# A minibinder against shikimate kinase

Our target is shikimate kinase from Bacteroidota.

Target sequence: MAKVFLIGMMGVGKSHWCKKWANKLKTGHYDLDSLIEIYEEATIPEIFAEKGEAYFRKKETEVLKWFGEKKSFVLATGGGTACFGKNMQWMNTNGITIWLDEPLDILVGRLKLQKEHRPLIKNLSNEELRSFLENKLEERKPFYSQSQYRLFGDEISNKSFEMLINAGHSR

Starting binder: MTKEEILNMYDLETRIAFILFATVFRGEKPTEEDIENSSEISSKRFDQILEERGAEFVLRFLNALQ

The predicted pose of the binder on its target:
Amino acid sequence: MAKVFLIGMMGVGKSHWCKKWANKLKTGHYDLDSLIEIYEEATIPEIFAEKGEAYFRKKETEVLKWFGEKKSFVLATGGGTACFGKNMQWMNTNGITIWLDEPLDILVGRLKLQKEHRPLIKNLSNEELRSFLENKLEERKPFYSQSQYRLFGDEISNKSFEMLINAGHSR
Amino acid sequence: MTKEEILNMYDLETRIAFILFATVFRGEKPTEEDIENSSEISSKRFDQILEERGAEFVLRFLNALQ
């Protein structure tokens, strides 16, 4: 069976593809940030404000590592998950890592329609949003690039995933 | 909802997953007993969480783990 970790920036579609690809594998789909929010009964911004980032990152790693106990899944990780502690190395050891990567213009276009639901970008102009995403991606790229696979733009598809999984006997 | 009604809605794997997650979230480490013989210990931890957080929480989390 397959253990799949989806990695990438906000707006790249991790939750959407997580659900689709889990259905193809006939396995469960999970969203790491959602599990933390459900358990904490708070949004991630509220957790940061009330308990701090260090607390959140500790819980993030603890919940992530629990997925090592499961035999099969597709897990959408948070935008920062791969960048903290030894999470990227752990995911590479424990399953298939796929970096979903979209052109910056695509991310900007998607996220400007969702600003009200994302406190970190809610008050940003479109130009500020682009700069924010560009800076975050530069910061995170050294971690995301450690993924076993990268799907960029139009490569993010059911067909590419099927080819990847069928050939996924090795890196 | 009763404990029995909740337990009957989810398979064993999901119920064990819930207990292990809730244990980790409380800052505790699951013991070998929790992992190997979880049905008896699972019952006690389930009761504790149900009492502390209520049925709505338990159902939301169980649904997220299916």

Every structure and binding outcome here is a prediction, with no measured affinity behind it.

## Helix 2 and the loop beyond it

We begin with V24→I in the binder, and this variant's predicted binding parallels that of the reference, our best design so far. Valine packs against the target's E62, and isoleucine keeps that contact while also reaching W66. The extra methyl group seems to fit without adding much, so we keep valine.

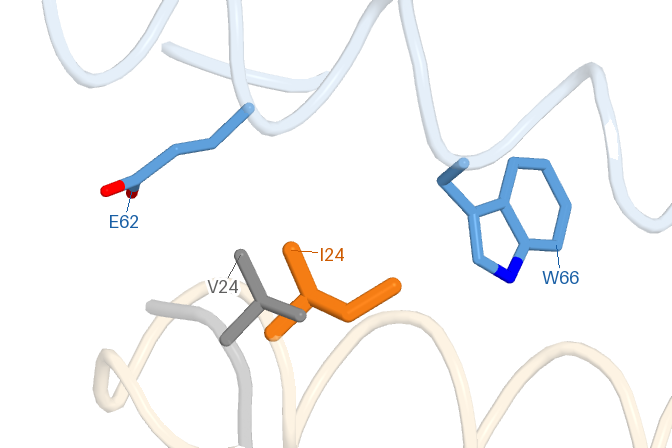
V24→I beside the target's E62 and W66, with the old side chain in gray, the new one in orange and target residues in blue. Only one of the repeated predictions is pictured each time, with dashes for its possible hydrogen bonds; the description keeps to bonds found in a majority of the models.

Next door, F25→L leaves the modelled interaction undisturbed. Phenylalanine lies against the target's I36, Y39 and V63, and its backbone hydrogen-bonds to K59. Leucine loses I36 but keeps the rest, while the binder's R26 settles against Y39. Apparently an aromatic ring is optional here. The reference stays.

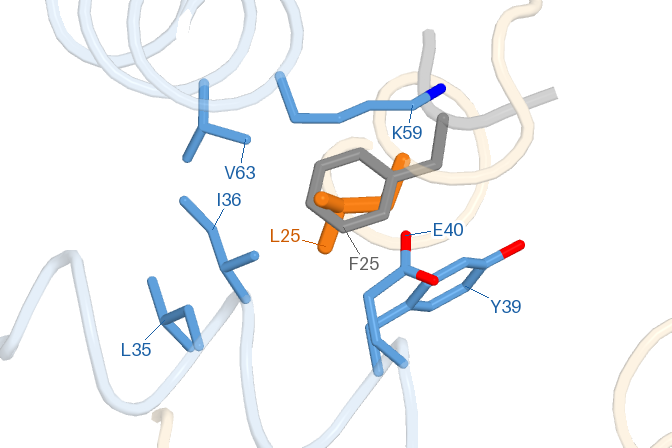
F25→L among the target's L35, I36, Y39, E40, K59 and V63.

Carrying G27→Q, the binder forms a weaker predicted interaction than the reference does. This loop glycine only grazes the target's K59, and the variant has no reliable pose to inspect. Glycine allows backbone angles that other residues find costly, which may matter, but the contacts offer no explanation.

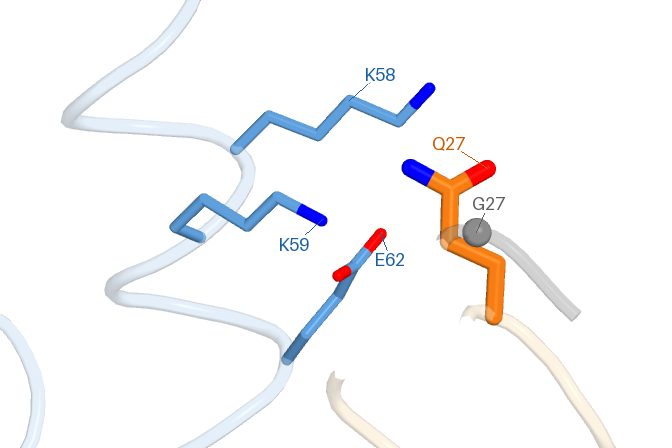
G27→Q near the target's K58, K59 and E62.

## Across helices 2, 4 and 5

Relative to the reference, V24→I with R53→N makes the predicted interaction far weaker. The binder's R53, on helix 4, hydrogen-bonds to the backbone of the target's Y39 and forms a salt bridge with E41. Asparagine is shorter and uncharged, and the variant's position on the target becomes uncertain. Since V24→I alone is tolerated, suspicion falls on losing the arginine.

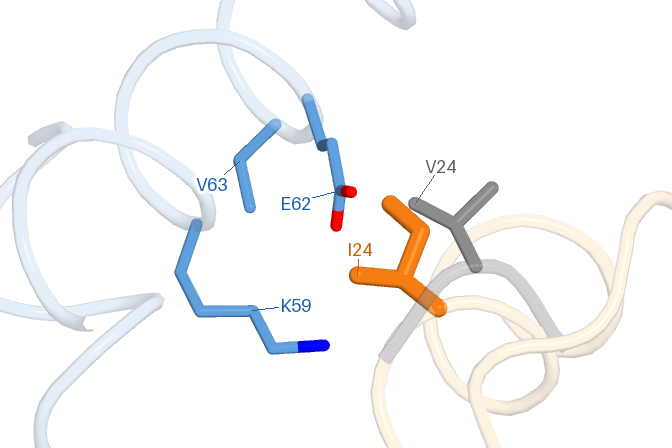
V24→I laid onto the reference pose, with the target's K59, E62 and V63.

Now F21→A with F57→Y: likely a much poorer binder than the reference. The binder's F21 rests on a hydrophobic patch made of the target's V63, W66 and F67, while F57 lies against Y39 and E41. Alanine removes one ring, and tyrosine adds a hydroxyl to the other. No dependable pose emerges, and either substitution could be responsible.

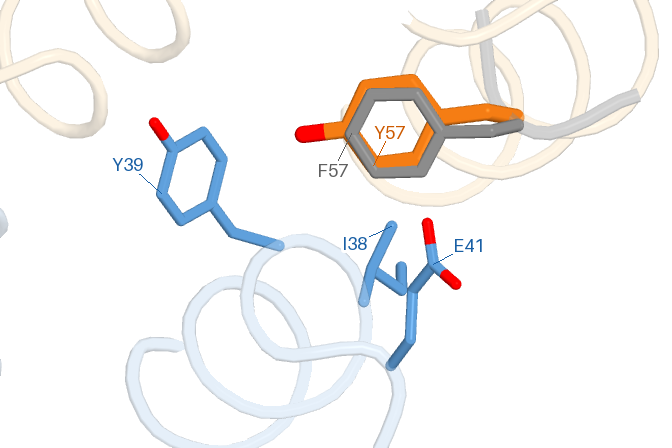
F57→Y beside the target's I38, Y39 and E41.

With E13→Y and L20→Q, the binder is expected to grip the target less well. In the reference, E13 forms a salt bridge with the target's K70, and L20 leans on W66. The pair removes that charge and makes a greasy side chain polar. Both could plausibly hurt, but we have no trustworthy pose and cannot separate them.

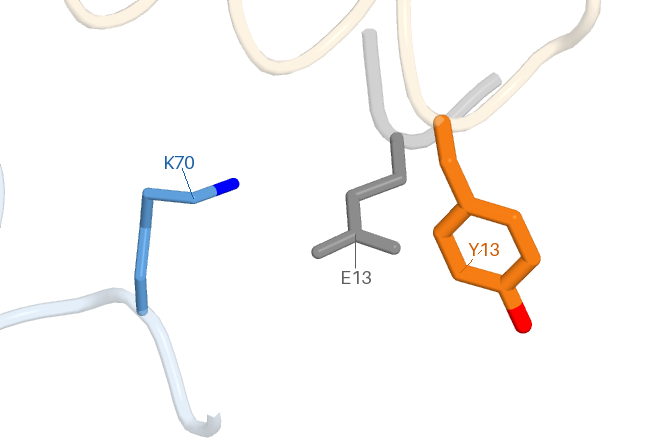
E13→Y next to the target's K70.

The F21→N variant underperforms the reference in predicted binding. This time position 21 changes alone, and the binder has no well-defined placement. A small polar amide is presumably a poor replacement for a ring covering the target's V63, W66 and F67, since that surface offers little to repay the water an amide must shed.

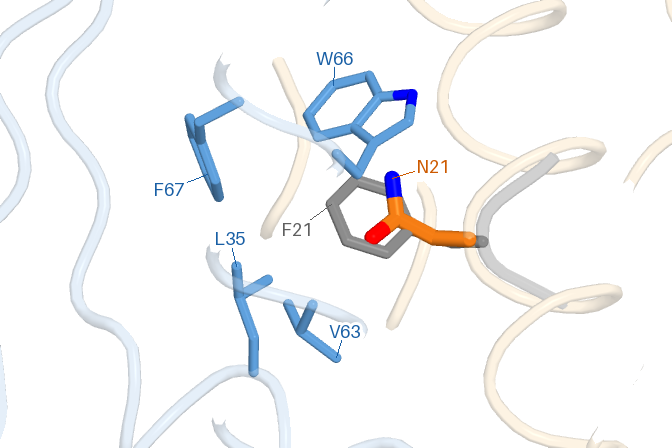
F21→N facing the target's L35, V63, W66 and F67.

With L65→S, near the end of helix 5, the modelled interaction is severely undermined. The binder's L65 hydrogen-bonds to the target's Y30 through its backbone, which serine could also do, so that contact doesn't explain the result. The pose is now unresolved; perhaps leucine's hydrophobic bulk or its preference for helices holds this end in place.

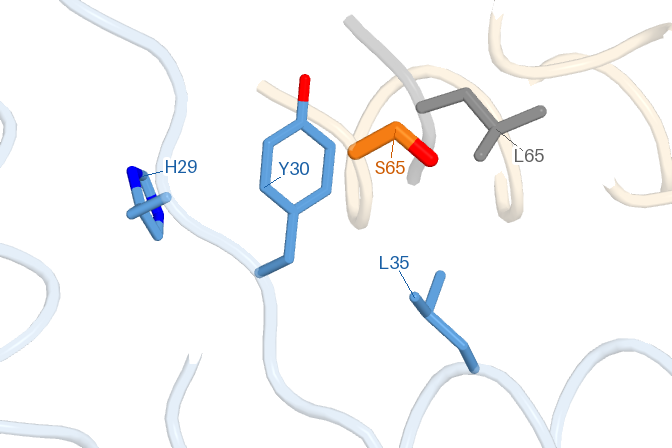
L65→S near the target's H29, Y30 and L35.

Carrying R53→I and F57→I, the binder forms a far weaker predicted interaction than the reference. Both original residues meet the target's Y39 and E41. Isoleucine can supply neither arginine's polar bonds nor phenylalanine's flat face, and the variant finds no convincing pose. We cannot divide the cost between them.

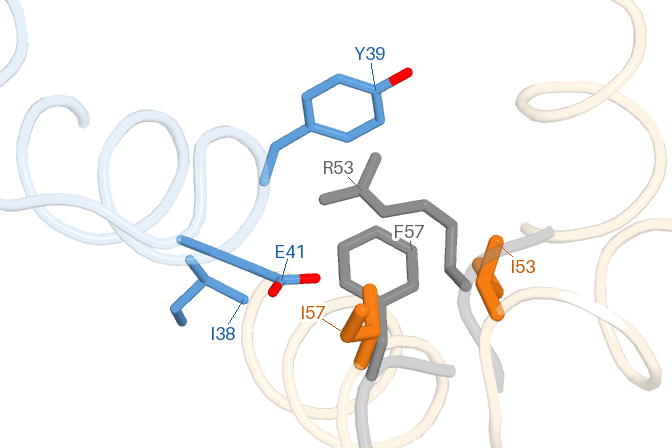
R53→I and F57→I laid onto the reference pose, with the target's I38, Y39 and E41.

Against the reference, F25→W with A64→W makes the computed interaction much weaker. The binder's F25 already lies against the target's I36, Y39 and V63, and A64 just brushes Y30, L35 and I38. Tryptophan could crowd either site, though without a credible pose that remains a guess.

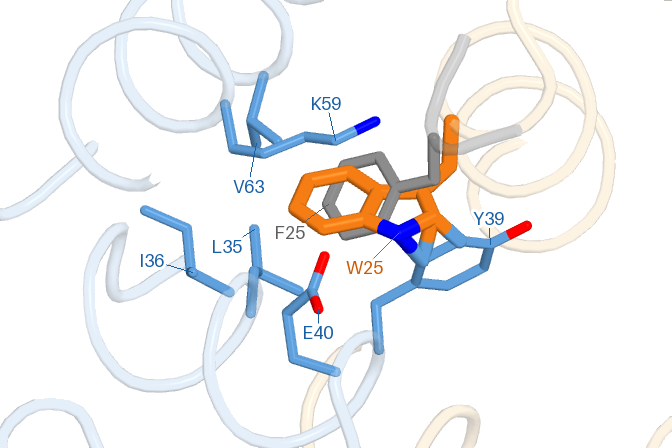
F25→W among the target's L35, I36, Y39, E40, K59 and V63.

Next, R53→I with R60→Y: probably a far poorer binder. The binder's R60 makes only glancing contact with the target's I38, whereas R53 bonds to E41 and the Y39 backbone. Again the variant cannot be placed with confidence. Losing R53 is becoming a common thread, although the tyrosine may contribute.

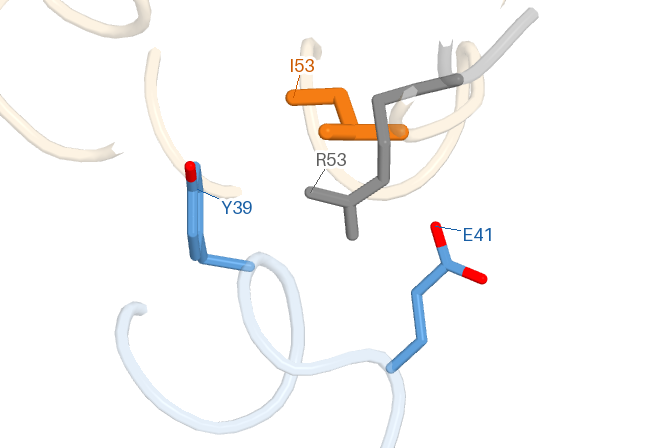
R53→I laid onto the reference pose, with the target's Y39 and E41.

With F21→W and Q66→W, the binder's predicted grip is much worse. Its terminal Q66 has no lasting contact with the target, while F21 sits on the target's V63, W66 and F67. The larger ring may overfill that patch, but the pose is uncertain and we cannot rule out an effect of the new terminal residue.

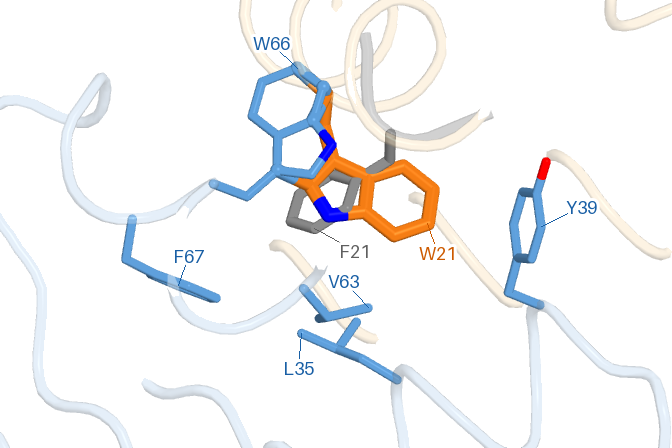
F21→W facing the target's L35, Y39, V63, W66 and F67.

## Around the target's Y39

The variant with F57→V and F61→Y falls far short of the reference in predicted binding. The binder's F57 covers the target's Y39 and E41, and F61 packs against L35, I38 and Y39. Valine offers less surface, and tyrosine brings a hydroxyl toward a largely nonpolar spot. With no firm pose, either explanation remains open.

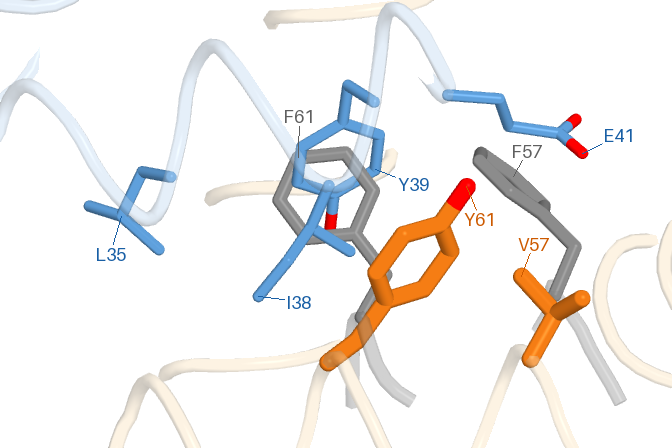
F57→V and F61→Y beside the target's L35, I38, Y39 and E41.

Under F25→M and G27→E, the modelled interaction is essentially undisturbed. Methionine keeps the packing on the target's Y39 and V63 and the backbone bond to K59, trading I36 for packing on K59. Glutamate forms salt bridges with the target's K58 and K59, but also sits near the like-charged E62, so attraction and repulsion may offset each other. Position 27 evidently need not be glycine, and charge may be what glutamine lacks. We carry neither substitution forward.

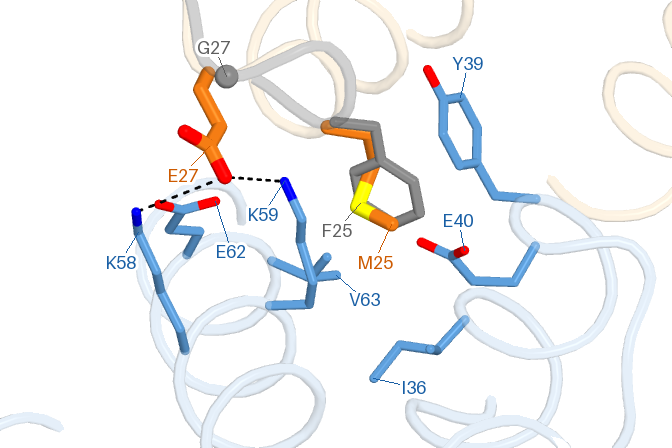
F25→M and G27→E with the target's I36, Y39, E40, K58, K59, E62 and V63.

Carrying L65→F, the binder forms a weaker predicted interaction than the reference, and its placement is doubtful. As with serine, the backbone bond to the target's Y30 doesn't account for this. A small polar residue and a large aromatic one both fall short, suggesting that leucine's size and shape matter.

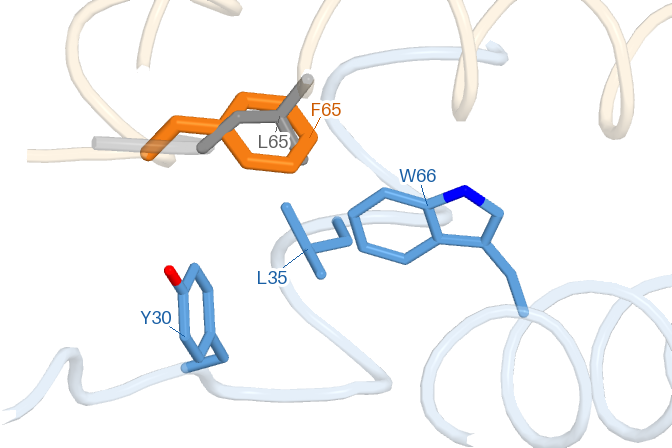
L65→F near the target's Y30, L35 and W66.

Relative to the reference, F61→M makes the predicted interaction far stronger. Methionine keeps the packing on the target's I38 and Y39 and gives up L35. Elsewhere, the binder's F21 gains the target's Y39 and L65 gains W66, while L20 loses W66. A flexible chain in place of a rigid ring may let the helices seat more comfortably. This variant becomes our reference.

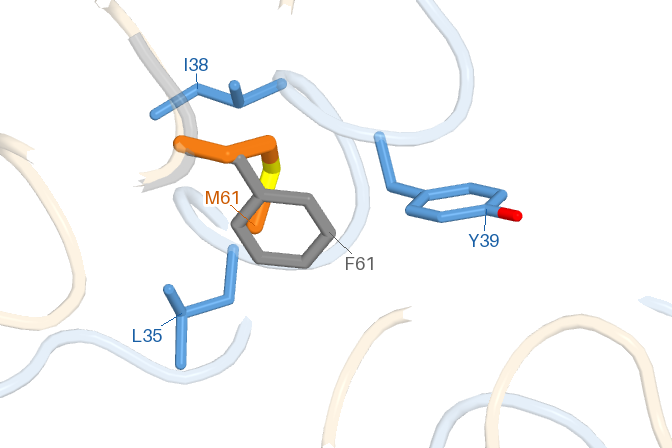
F61→M beside the target's L35, I38 and Y39.

On that background, R26→E with I35→K: likely a better binder than the reference. The binder's R26 hardly meets the target's Y39, whereas glutamate both packs against it and hydrogen-bonds to it. The binder's A22 now rests on Y39 too. Its position 35, on helix 3, has no steady target contact before or after. The contacts point toward the glutamate, but the lysine could help indirectly, so the credit belongs to the pair. Both join M61 in the new reference.

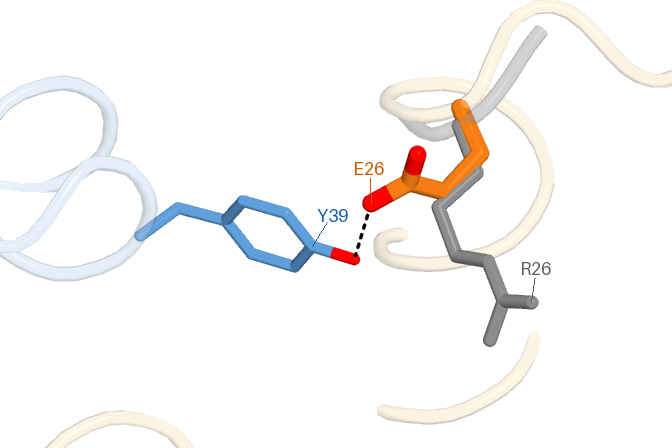
R26→E beside the target's Y39.

With M9→K and V24→I, the binder is expected to grip the target about the same. Position 9, on helix 1, stays clear of the interface. In this reference V24 touches the target's E62 and W66, and isoleucine retains only W66. Once more either branched side chain seems to serve, and the reference is unchanged.

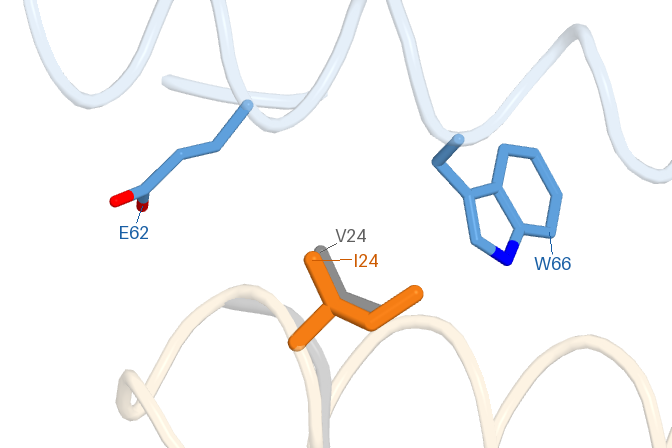
V24→I beside the target's E62 and W66.

The R53→E variant's predicted binding falls far below the reference's. Arginine donates a hydrogen bond to the backbone of the target's Y39 and pairs with E41. Glutamate can do neither and would likely repel E41, and no reliable pose results. Here position 53 changes alone, supporting our suspicion about the earlier pairs that remove this arginine.

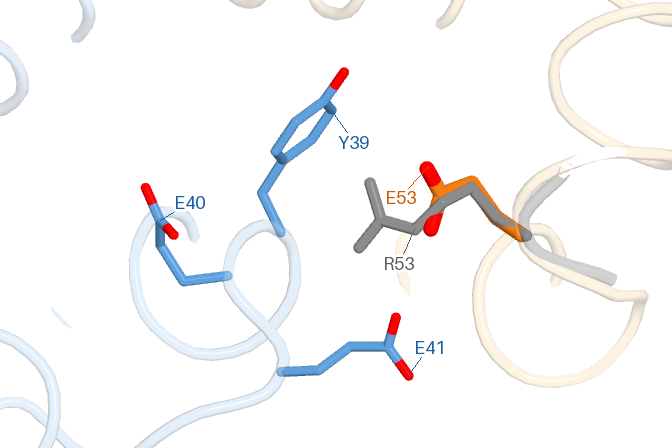
R53→E laid onto the reference pose, with the target's Y39, E40 and E41.

## The interface as a whole

The best design carries R26→E, I35→K and F61→M. It has a confidently modelled interface and is predicted to bind far better than the starting binder.

Final binder: MTKEEILNMYDLETRIAFILFATVFEGEKPTEEDKENSSEISSKRFDQILEERGAEFVLRMLNALQ

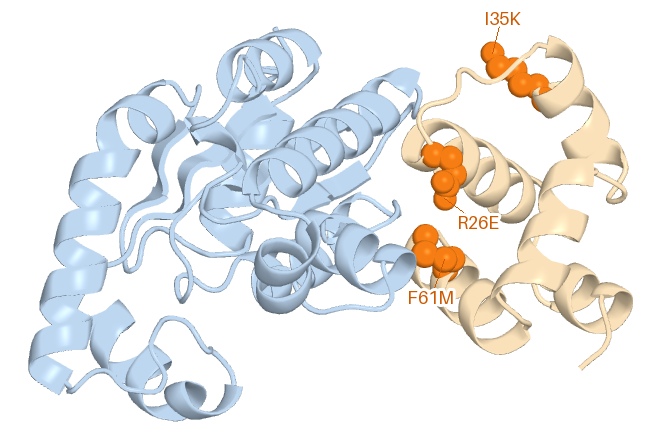
The final complex, with the target in pale blue, the binder in pale orange and side chains that differ from the start as orange spheres.

So what does this target want? The predictions favor surrounding its Y39 with the binder's F21, A22, F25, E26, F57 and M61, while A17, F21, V24 and L65 cover its W66. They favor phenylalanine at 21, flexible methionine at 61 against the target's I38, and leucine at 65. Phenylalanine at 57 looks worth keeping, though it is only ever replaced alongside another substitution. Position 24 accepts valine or isoleucine, and 25 accepts phenylalanine, leucine or, with E27, methionine.

Among polar residues, the predictions favor a long, positive arginine at 53, reaching the target's E41 and Y39 backbone, and a hydrogen-bonding glutamate at 26, tested together with K35. They argue against replacing R53, putting a small polar residue at 21 or 65, an aromatic ring at 65 or glutamine at 27, and against the tryptophan pairs at 21 and 66 or at 25 and 64.